Biochemist: How does a nanobody grip a largely helical surface where greasy and aromatic side chains lie among charged ones? The target is an Alteromonas death-on-curing family toxin from a type II toxin-antitoxin system.

Target: MEEVEGIRYLDVDDIIECNKKALAVTPLESFAILDRGKLESAQARPSRLRYYEQCEDVFYLAAAVFISINKAHAFENANKRTGFLASQIFLQINGYHFQPMIEDAIDIAVKVASGDEEHNNEFLLSSWFKAFSNLNEDYESSEQQGVRTLTVPK

Starting nanobody: DVQLVESGGGSVQAGGSLRLSCAASGRTSSIGLTAWFRQAPGKEREFVVAIFLLIGVASYADSVKGRFTISVDNAKDTVYLQMNSLKPEDTAVYYCAAIVKGDNGFGLEAYWGLGTQVTVSS

In silico complex, binder last:
Amino acid sequence: MEEVEGIRYLDVDDIIECNKKALAVTPLESFAILDRGKLESAQARPSRLRYYEQCEDVFYLAAAVFISINKAHAFENANKRTGFLASQIFLQINGYHFQPMIEDAIDIAVKVASGDEEHNNEFLLSSWFKAFSNLNEDYESSEQQGVRTLTVPK
Amino acid sequence: DVQLVESGGGSVQAGGSLRLSCAASGRTSSIGLTAWFRQAPGKEREFVVAIFLLIGVASYADSVKGRFTISVDNAKDTVYLQMNSLKPEDTAVYYCAAIVKGDNGFGLEAYWGLGTQVTVSS
């Protein structure tokens, strides 16, 4: 985890831990990184969006986390679950808790993210994250806090 | 700015149906998501359903899935919530909310209606 000008980002090792955590509930699926370069590019996307396009909205940045990890397909298994968990940890380490109260949350995130226009996909998914996130007044600064404590939804 | 006006609330017996409306005005082309929330007396406001207006995808709270259906009339900038098989536990004030693209590029703005009362008698 890195902090840049008040926003906290997952690093590559954090995203790998998200993949391993997602696979812990499906033990027949193996862990492998198929393309580290694509993983590194996906990790960099939210900070590039902020730096080069002046996006300071944490919900847009969380949407970029999901979309970039899901599209990169850098892991052998659980890419969708990894993208979703990483986006939730990104919100959490920036003080928000996302609670959609539905069992299909990952499938909905994928449907929203799957349009032809990336900026629309980011807008729509960010809207969902904003609508169902609450500011966590008790959050603490911790690089590993969110990854260790989040439950992967089915 | 966006304004939201709910209507269609009322009283019904358990097993009955109601249809709520949320009419939007103002910058309606900038709405990404419209949602219904509800609040029963003494309880926190809870999610009911959301719909992504540009793509027509909806997500429902587990407690209403199969009983409630959301739909959109884009010509009227109005979202409908058809509520069937109503239970006393559905008694609440129902609020329409919208998440709107802000004027400054990546901002998001939330707008709420004033709510409409739904009462389900046993």

Structural biologist: Every structure and outcome here is computed, not measured. Numbering runs sequentially along each chain, with no antibody scheme.

Biochemist: Take G32F, L33I and S59T. In CDR1, Gly32 grazes target Phe123, Leu124 and Ser127, and Leu33 rests on target Ser127 and Trp128. CDR2's Ser59 meets target Ile102 and Ile108. Do the changes raise, lower or preserve binding?

Structural biologist: They lower predicted binding sharply, leaving no reliable pose. Phenylalanine may crowd the helix, but its effect isn't isolated. The starting design remains the parent, which only a better design replaces.

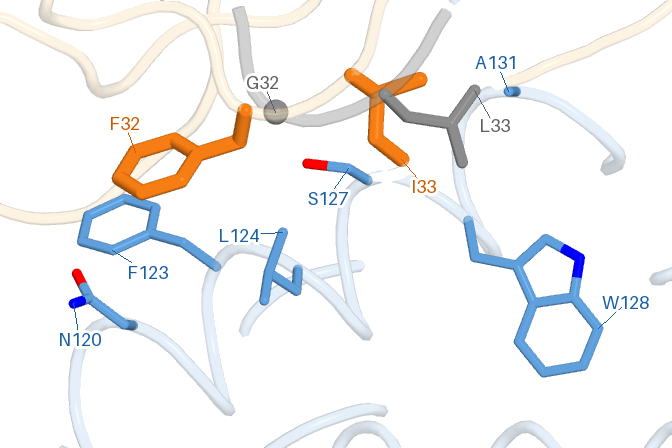
L33I and G32F near target Phe123, Ser127 and Trp128, with old side chains gray, new ones orange and target residues blue. Throughout, dashed lines are the polar contacts of just the one model drawn; only those that persist from model to model count as bonds in the text.

Biochemist: Do I31L, G32A and S59K weaken or strengthen the grip? Ile31, also in CDR1, brushes target Phe123.

Structural biologist: They weaken the predicted grip greatly, and no clear complex forms. Lysine's charge may sit poorly beside the target isoleucines, or even alanine may be too large at 32.

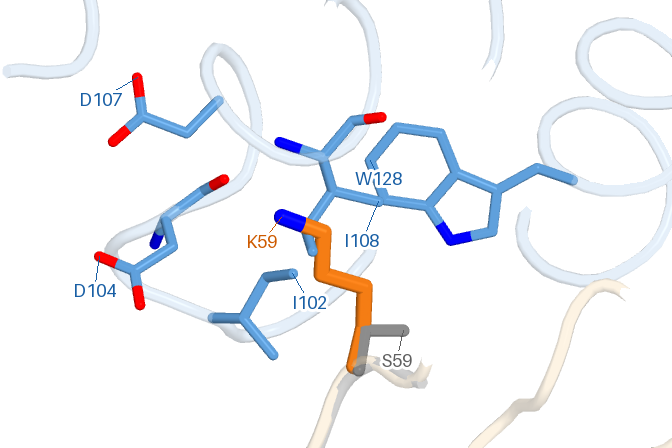
S59K overlaid on the parent's pose, near target Ile102, Asp104 and Ile108.

Biochemist: Does L33V with A110Y hurt or help? Leu33 lies against target Trp128, and CDR3's Ala110 just reaches target Lys130.

Structural biologist: It hurts predicted binding badly, and placement becomes uncertain. Valine may fall short of the tryptophan, or tyrosine may not fit.

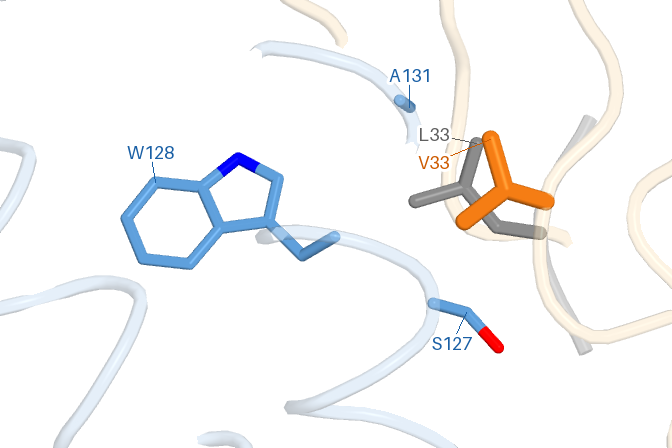
L33V beside target Ser127, Trp128 and Ala131.

Biochemist: G32L and G107N replace glycines, the first beside target Phe123, the second in CDR3, skimming target Asp57 and Tyr60. Improvement or liability?

Structural biologist: A large predicted liability, with no dependable pose. Glycine allows close approach and unusual backbone angles, and either could be lost here.

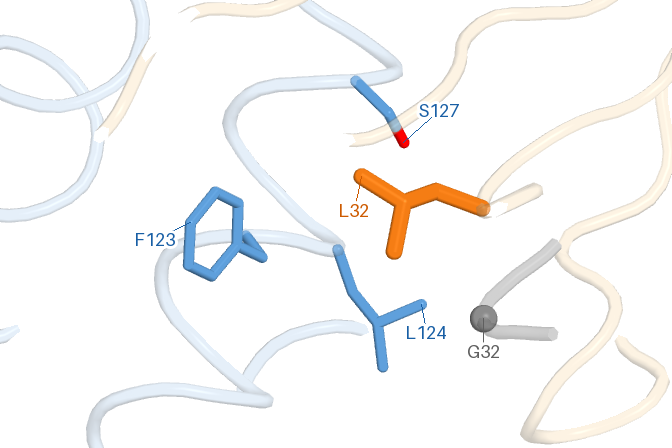
G32L beside target Phe123, Leu124 and Ser127.

Biochemist: Do L54Y and F106L raise, lower or preserve binding? CDR2's Leu54 contacts target Leu124, while CDR3's Phe106 nestles against target Leu49, Glu53, Cys55 and Tyr60.

Structural biologist: Modelled binding drops steeply, and the binder finds no convincing position. Leucine lacks the ring's broad face, which may matter, though the bulkier tyrosine could share the blame.

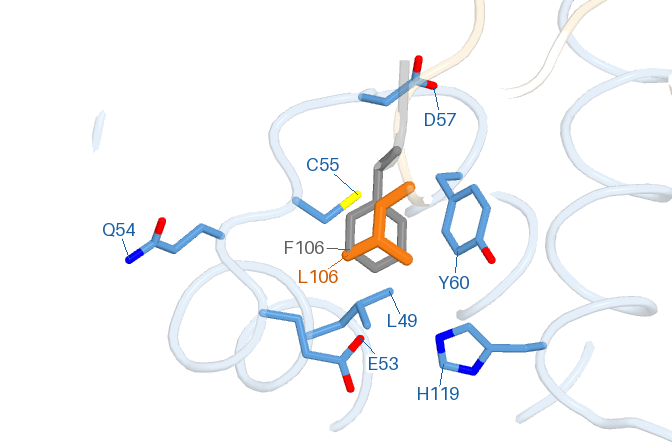
F106L among target Leu49, Glu53, Cys55 and Tyr60.

Biochemist: Do S30R and I99F weaken or strengthen the grip? CDR1's Ser30 grazes target Phe123, and CDR3's Ile99 sits on target Ser127, Lys130 and Ala131.

Structural biologist: They weaken it in the prediction. Arg30 still only grazes, and Phe99 loses target Ser127. Binder Leu54, Phe106 and Leu108 lose packing on target Leu124, Leu49 and Asp57, respectively, although hydrogen bonds to target Trp128 and Met101 appear elsewhere. Perhaps the larger ring unseats neighboring loops.

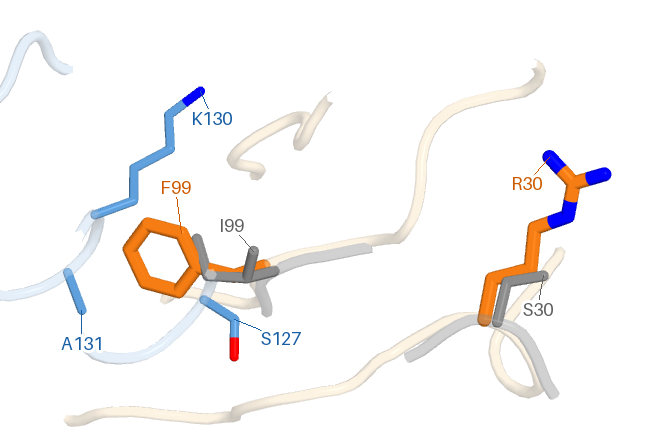
I99F and S30R, with target Ser127, Lys130 and Ala131.

Biochemist: Say whether V57S with F106G hurts or helps. CDR2's Val57 lightly touches target Ile108 and Lys111, and Phe106 occupies the patch around target Tyr60.

Structural biologist: It hurts computed binding severely, with no trustworthy pose. Glycine removes the ring and adds flexibility, a plausible cause, though serine also sheds nonpolar surface.

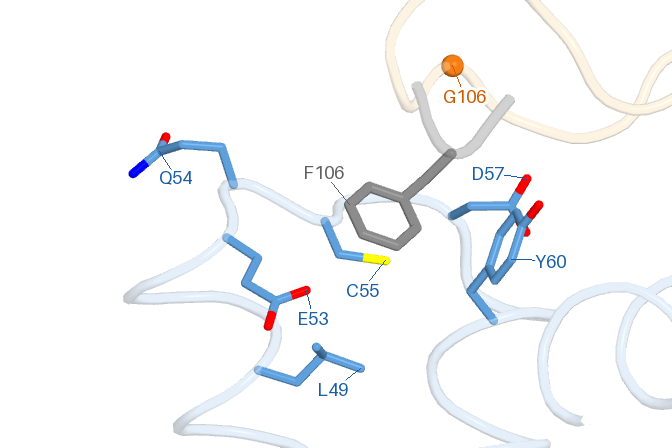
F106G among target Leu49, Glu53, Cys55 and Tyr60.

Biochemist: Are G32D and I99Y an improvement or a liability? Both old residues lie by target Ser127.

Structural biologist: A serious predicted liability, and the docking is unresolved. A ring at 99 may again be too bulky, and aspartate may be costly to shield from water.

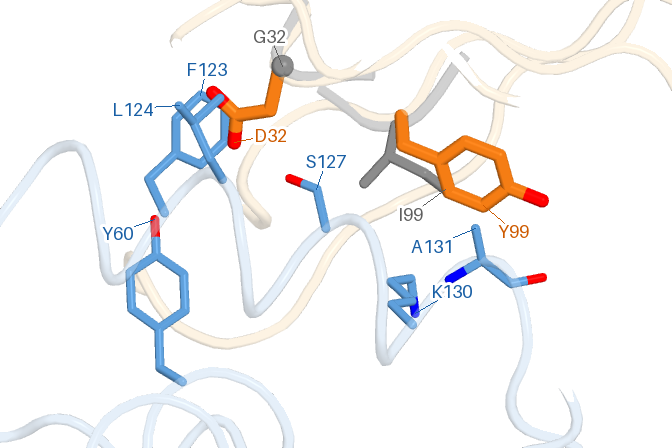
I99Y and G32D overlaid on the parent's pose, near target Phe123, Ser127 and Lys130.

Biochemist: Do F106Y and G107Y raise, lower or preserve binding? Both old residues border target Tyr60, and Phe106 also leans on target Glu53.

Structural biologist: They raise predicted binding, and this design becomes the parent. Tyr106 keeps the ring's packing and hydrogen-bonds to target Glu53, while Tyr107 makes only glancing contact. Binder Phe37 and Ala97 gain target Leu150, and Leu54 gains target Asn120, though Leu108 loses target Asp57. A hydroxyl suits a neighboring carboxylate, so that bond probably contributes, but the changes aren't separated.

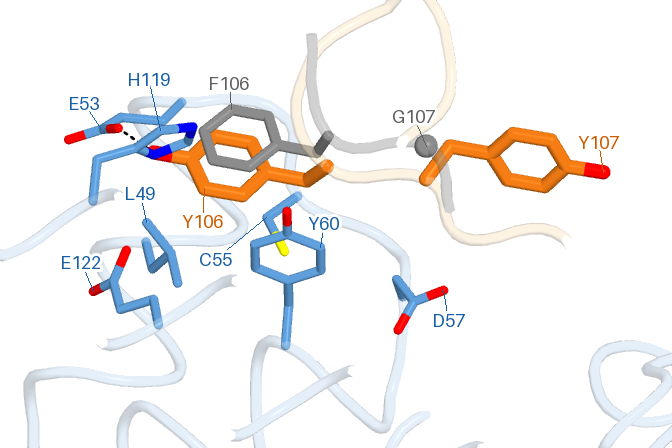
F106Y and G107Y near target Leu49, Glu53, Asp57 and Tyr60.

Biochemist: Do S30R, I55L and L108T weaken or strengthen that parent's grip? Ser30 skims target Phe123, and CDR2's Ile55 meets target Val112 and Leu124. CDR3's Leu108 lies among target Tyr60, Phe123, Ser126 and Lys130, its backbone hydrogen-bonded to that lysine.

Structural biologist: The expected grip is far weaker, with no settled pose. Short, polar threonine may underfill that aromatic niche, and altered branching at 55 could also matter.

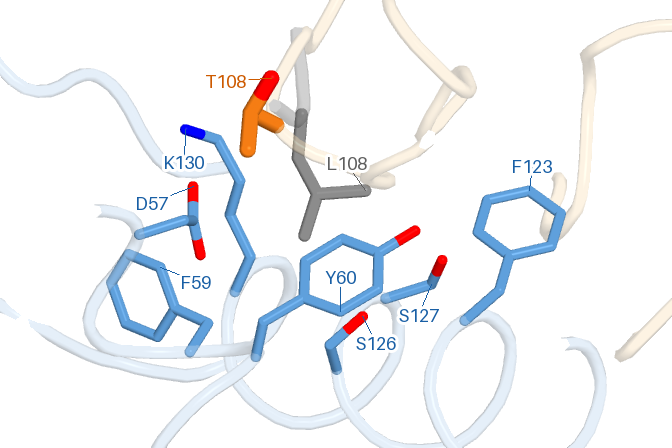
L108T overlaid on the parent's pose, near target Tyr60, Phe123 and Lys130.

Biochemist: Do I31R and K101Y hurt or help? Ile31 brushes target Phe123, and CDR3's Lys101 presses against it.

Structural biologist: They hurt predicted binding greatly, and no credible pose emerges to explain why. Possibly lysine's flexible chain fits against that ring better than rigid tyrosine.

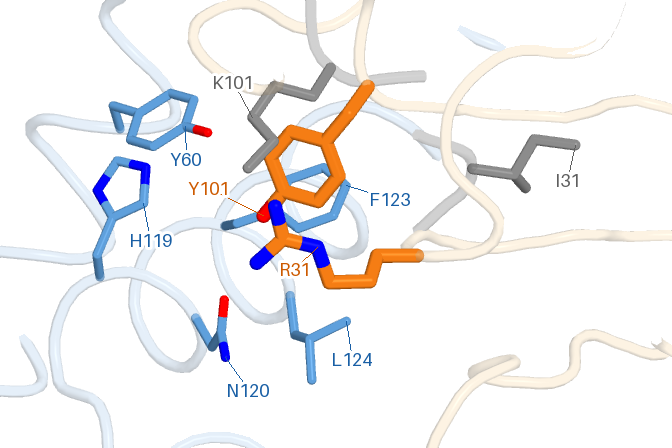
K101Y and I31R overlaid on the parent's pose, near target His119 and Phe123.

Biochemist: Does L54F with L108M improve binding, or is it a liability? Leu54 touches target Asn120 and Leu124, and Leu108 fills the niche by target Tyr60.

Structural biologist: It's a major liability in the model. Phe54 has no lasting target contact. Met108 keeps the backbone hydrogen bond but trades target Tyr60 for Phe59. Shape seems to count as well as greasiness.

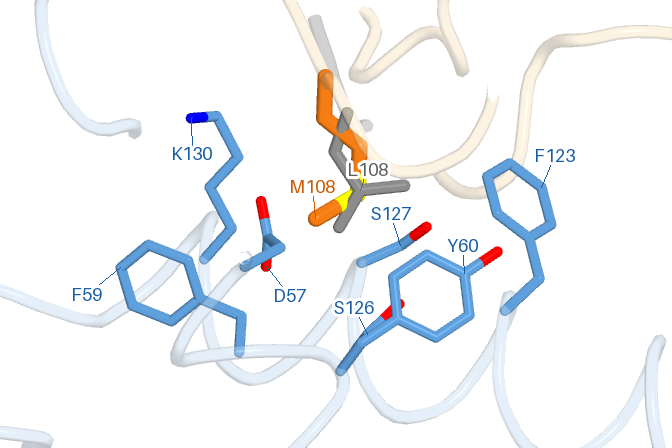
L108M among target Phe59, Tyr60, Phe123 and Lys130.

Biochemist: Do S30N, F52R and A110S raise, lower or preserve binding? CDR2's Phe52 covers target Val112, Leu124 and Trp128. Ser30 grazes target Phe123, and Ala110 skirts target Lys130 and Arg148 through Leu150.

Structural biologist: They lower computed binding drastically, leaving placement uncertain. Arginine's charge in a hydrophobic patch is the likeliest culprit.

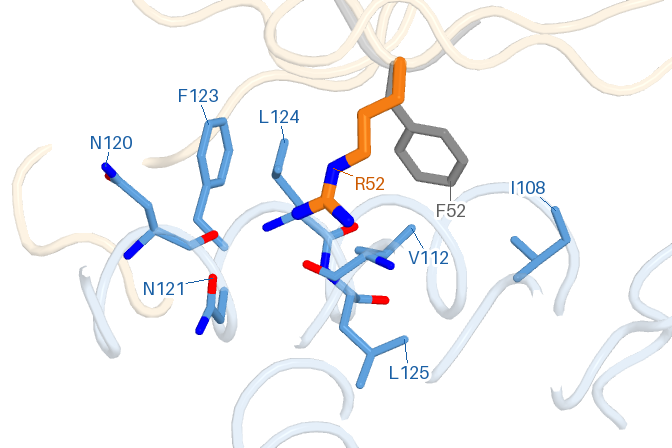
F52R overlaid on the parent's pose, near target Ile108, Val112 and Leu124.

Biochemist: Do G32D, G105K and A110D weaken or strengthen the grip? Gly32 and Ala110 touch the target only lightly, and CDR3's Gly105 has no consistent partner.

Structural biologist: They weaken the predicted grip greatly. Yet Asp32 hydrogen-bonds to target Ser127, Lys105 forms a salt bridge with target Glu53, and Asp110 pairs with target Lys130. The pose shifts, and binder Phe47, Leu54 and Ala97 lose target Met101, Asn120 and Leu150, respectively. The new polar bonds may not repay the lost packing and the cost of stripping water from charges.

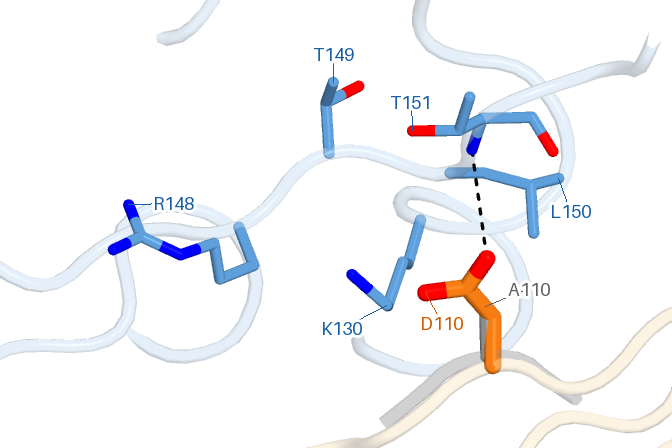
A110D near target Lys130, Leu150 and Thr151.

Biochemist: Do V100A, N104R and G105P, all in CDR3, hurt or help? Val100 grazes target Phe123, and the others make no stable contact.

Structural biologist: They help predicted binding and are kept. Ala100 still grazes that ring, and Arg104 and Pro105 find no steady partner, so contacts don't explain the gain. Proline might stiffen the loop, but that is conjecture.

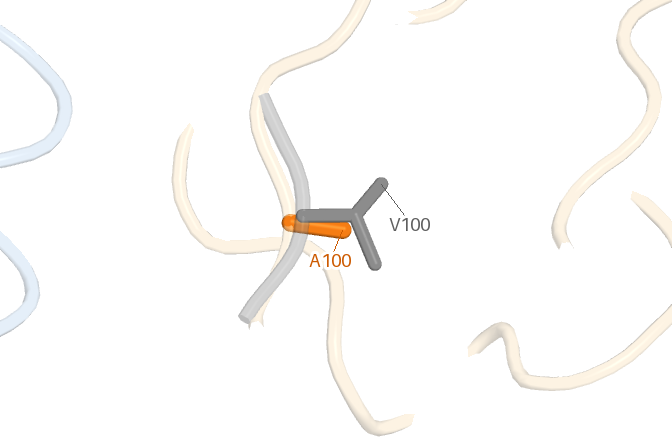
V100A, with no target residue close enough to be drawn.

Biochemist: Which design is best overall?

Structural biologist: The one carrying V100A, N104R, G105P, F106Y and G107Y. It is predicted to bind far better than the start, with a confidently modelled interface.

Its sequence: DVQLVESGGGSVQAGGSLRLSCAASGRTSSIGLTAWFRQAPGKEREFVVAIFLLIGVASYADSVKGRFTISVDNAKDTVYLQMNSLKPEDTAVYYCAAIAKGDRPYYLEAYWGLGTQVTVSS

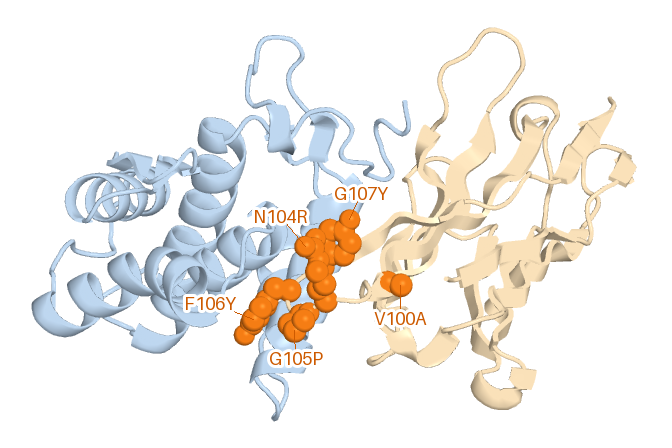
The final complex, target pale blue and binder pale orange, with side chains that differ from the start as orange spheres.

Biochemist: So what does this target want from a binder?

Structural biologist: The predictions favor closely fitted nonpolar packing. That means aromatic Phe52 and aliphatic Leu33, Leu54 and Ile55 around target Val112, Leu124 and Trp128, with Ile99 and Leu108 by target Lys130 and Lys101's chain on target Phe123. At 106, they favor a ring that can hydrogen-bond to target Glu53. Framework Phe37, Phe47 and Trp112 cover the area around target Phe132 and Leu150, though no design varies them.

They disfavor designs that enlarge binder Gly32, put a ring at 54 or 99, charge 52, shorten 108 or remove the ring at 106, and added salt bridges guarantee nothing. Since every change comes with others, each preference remains an inference.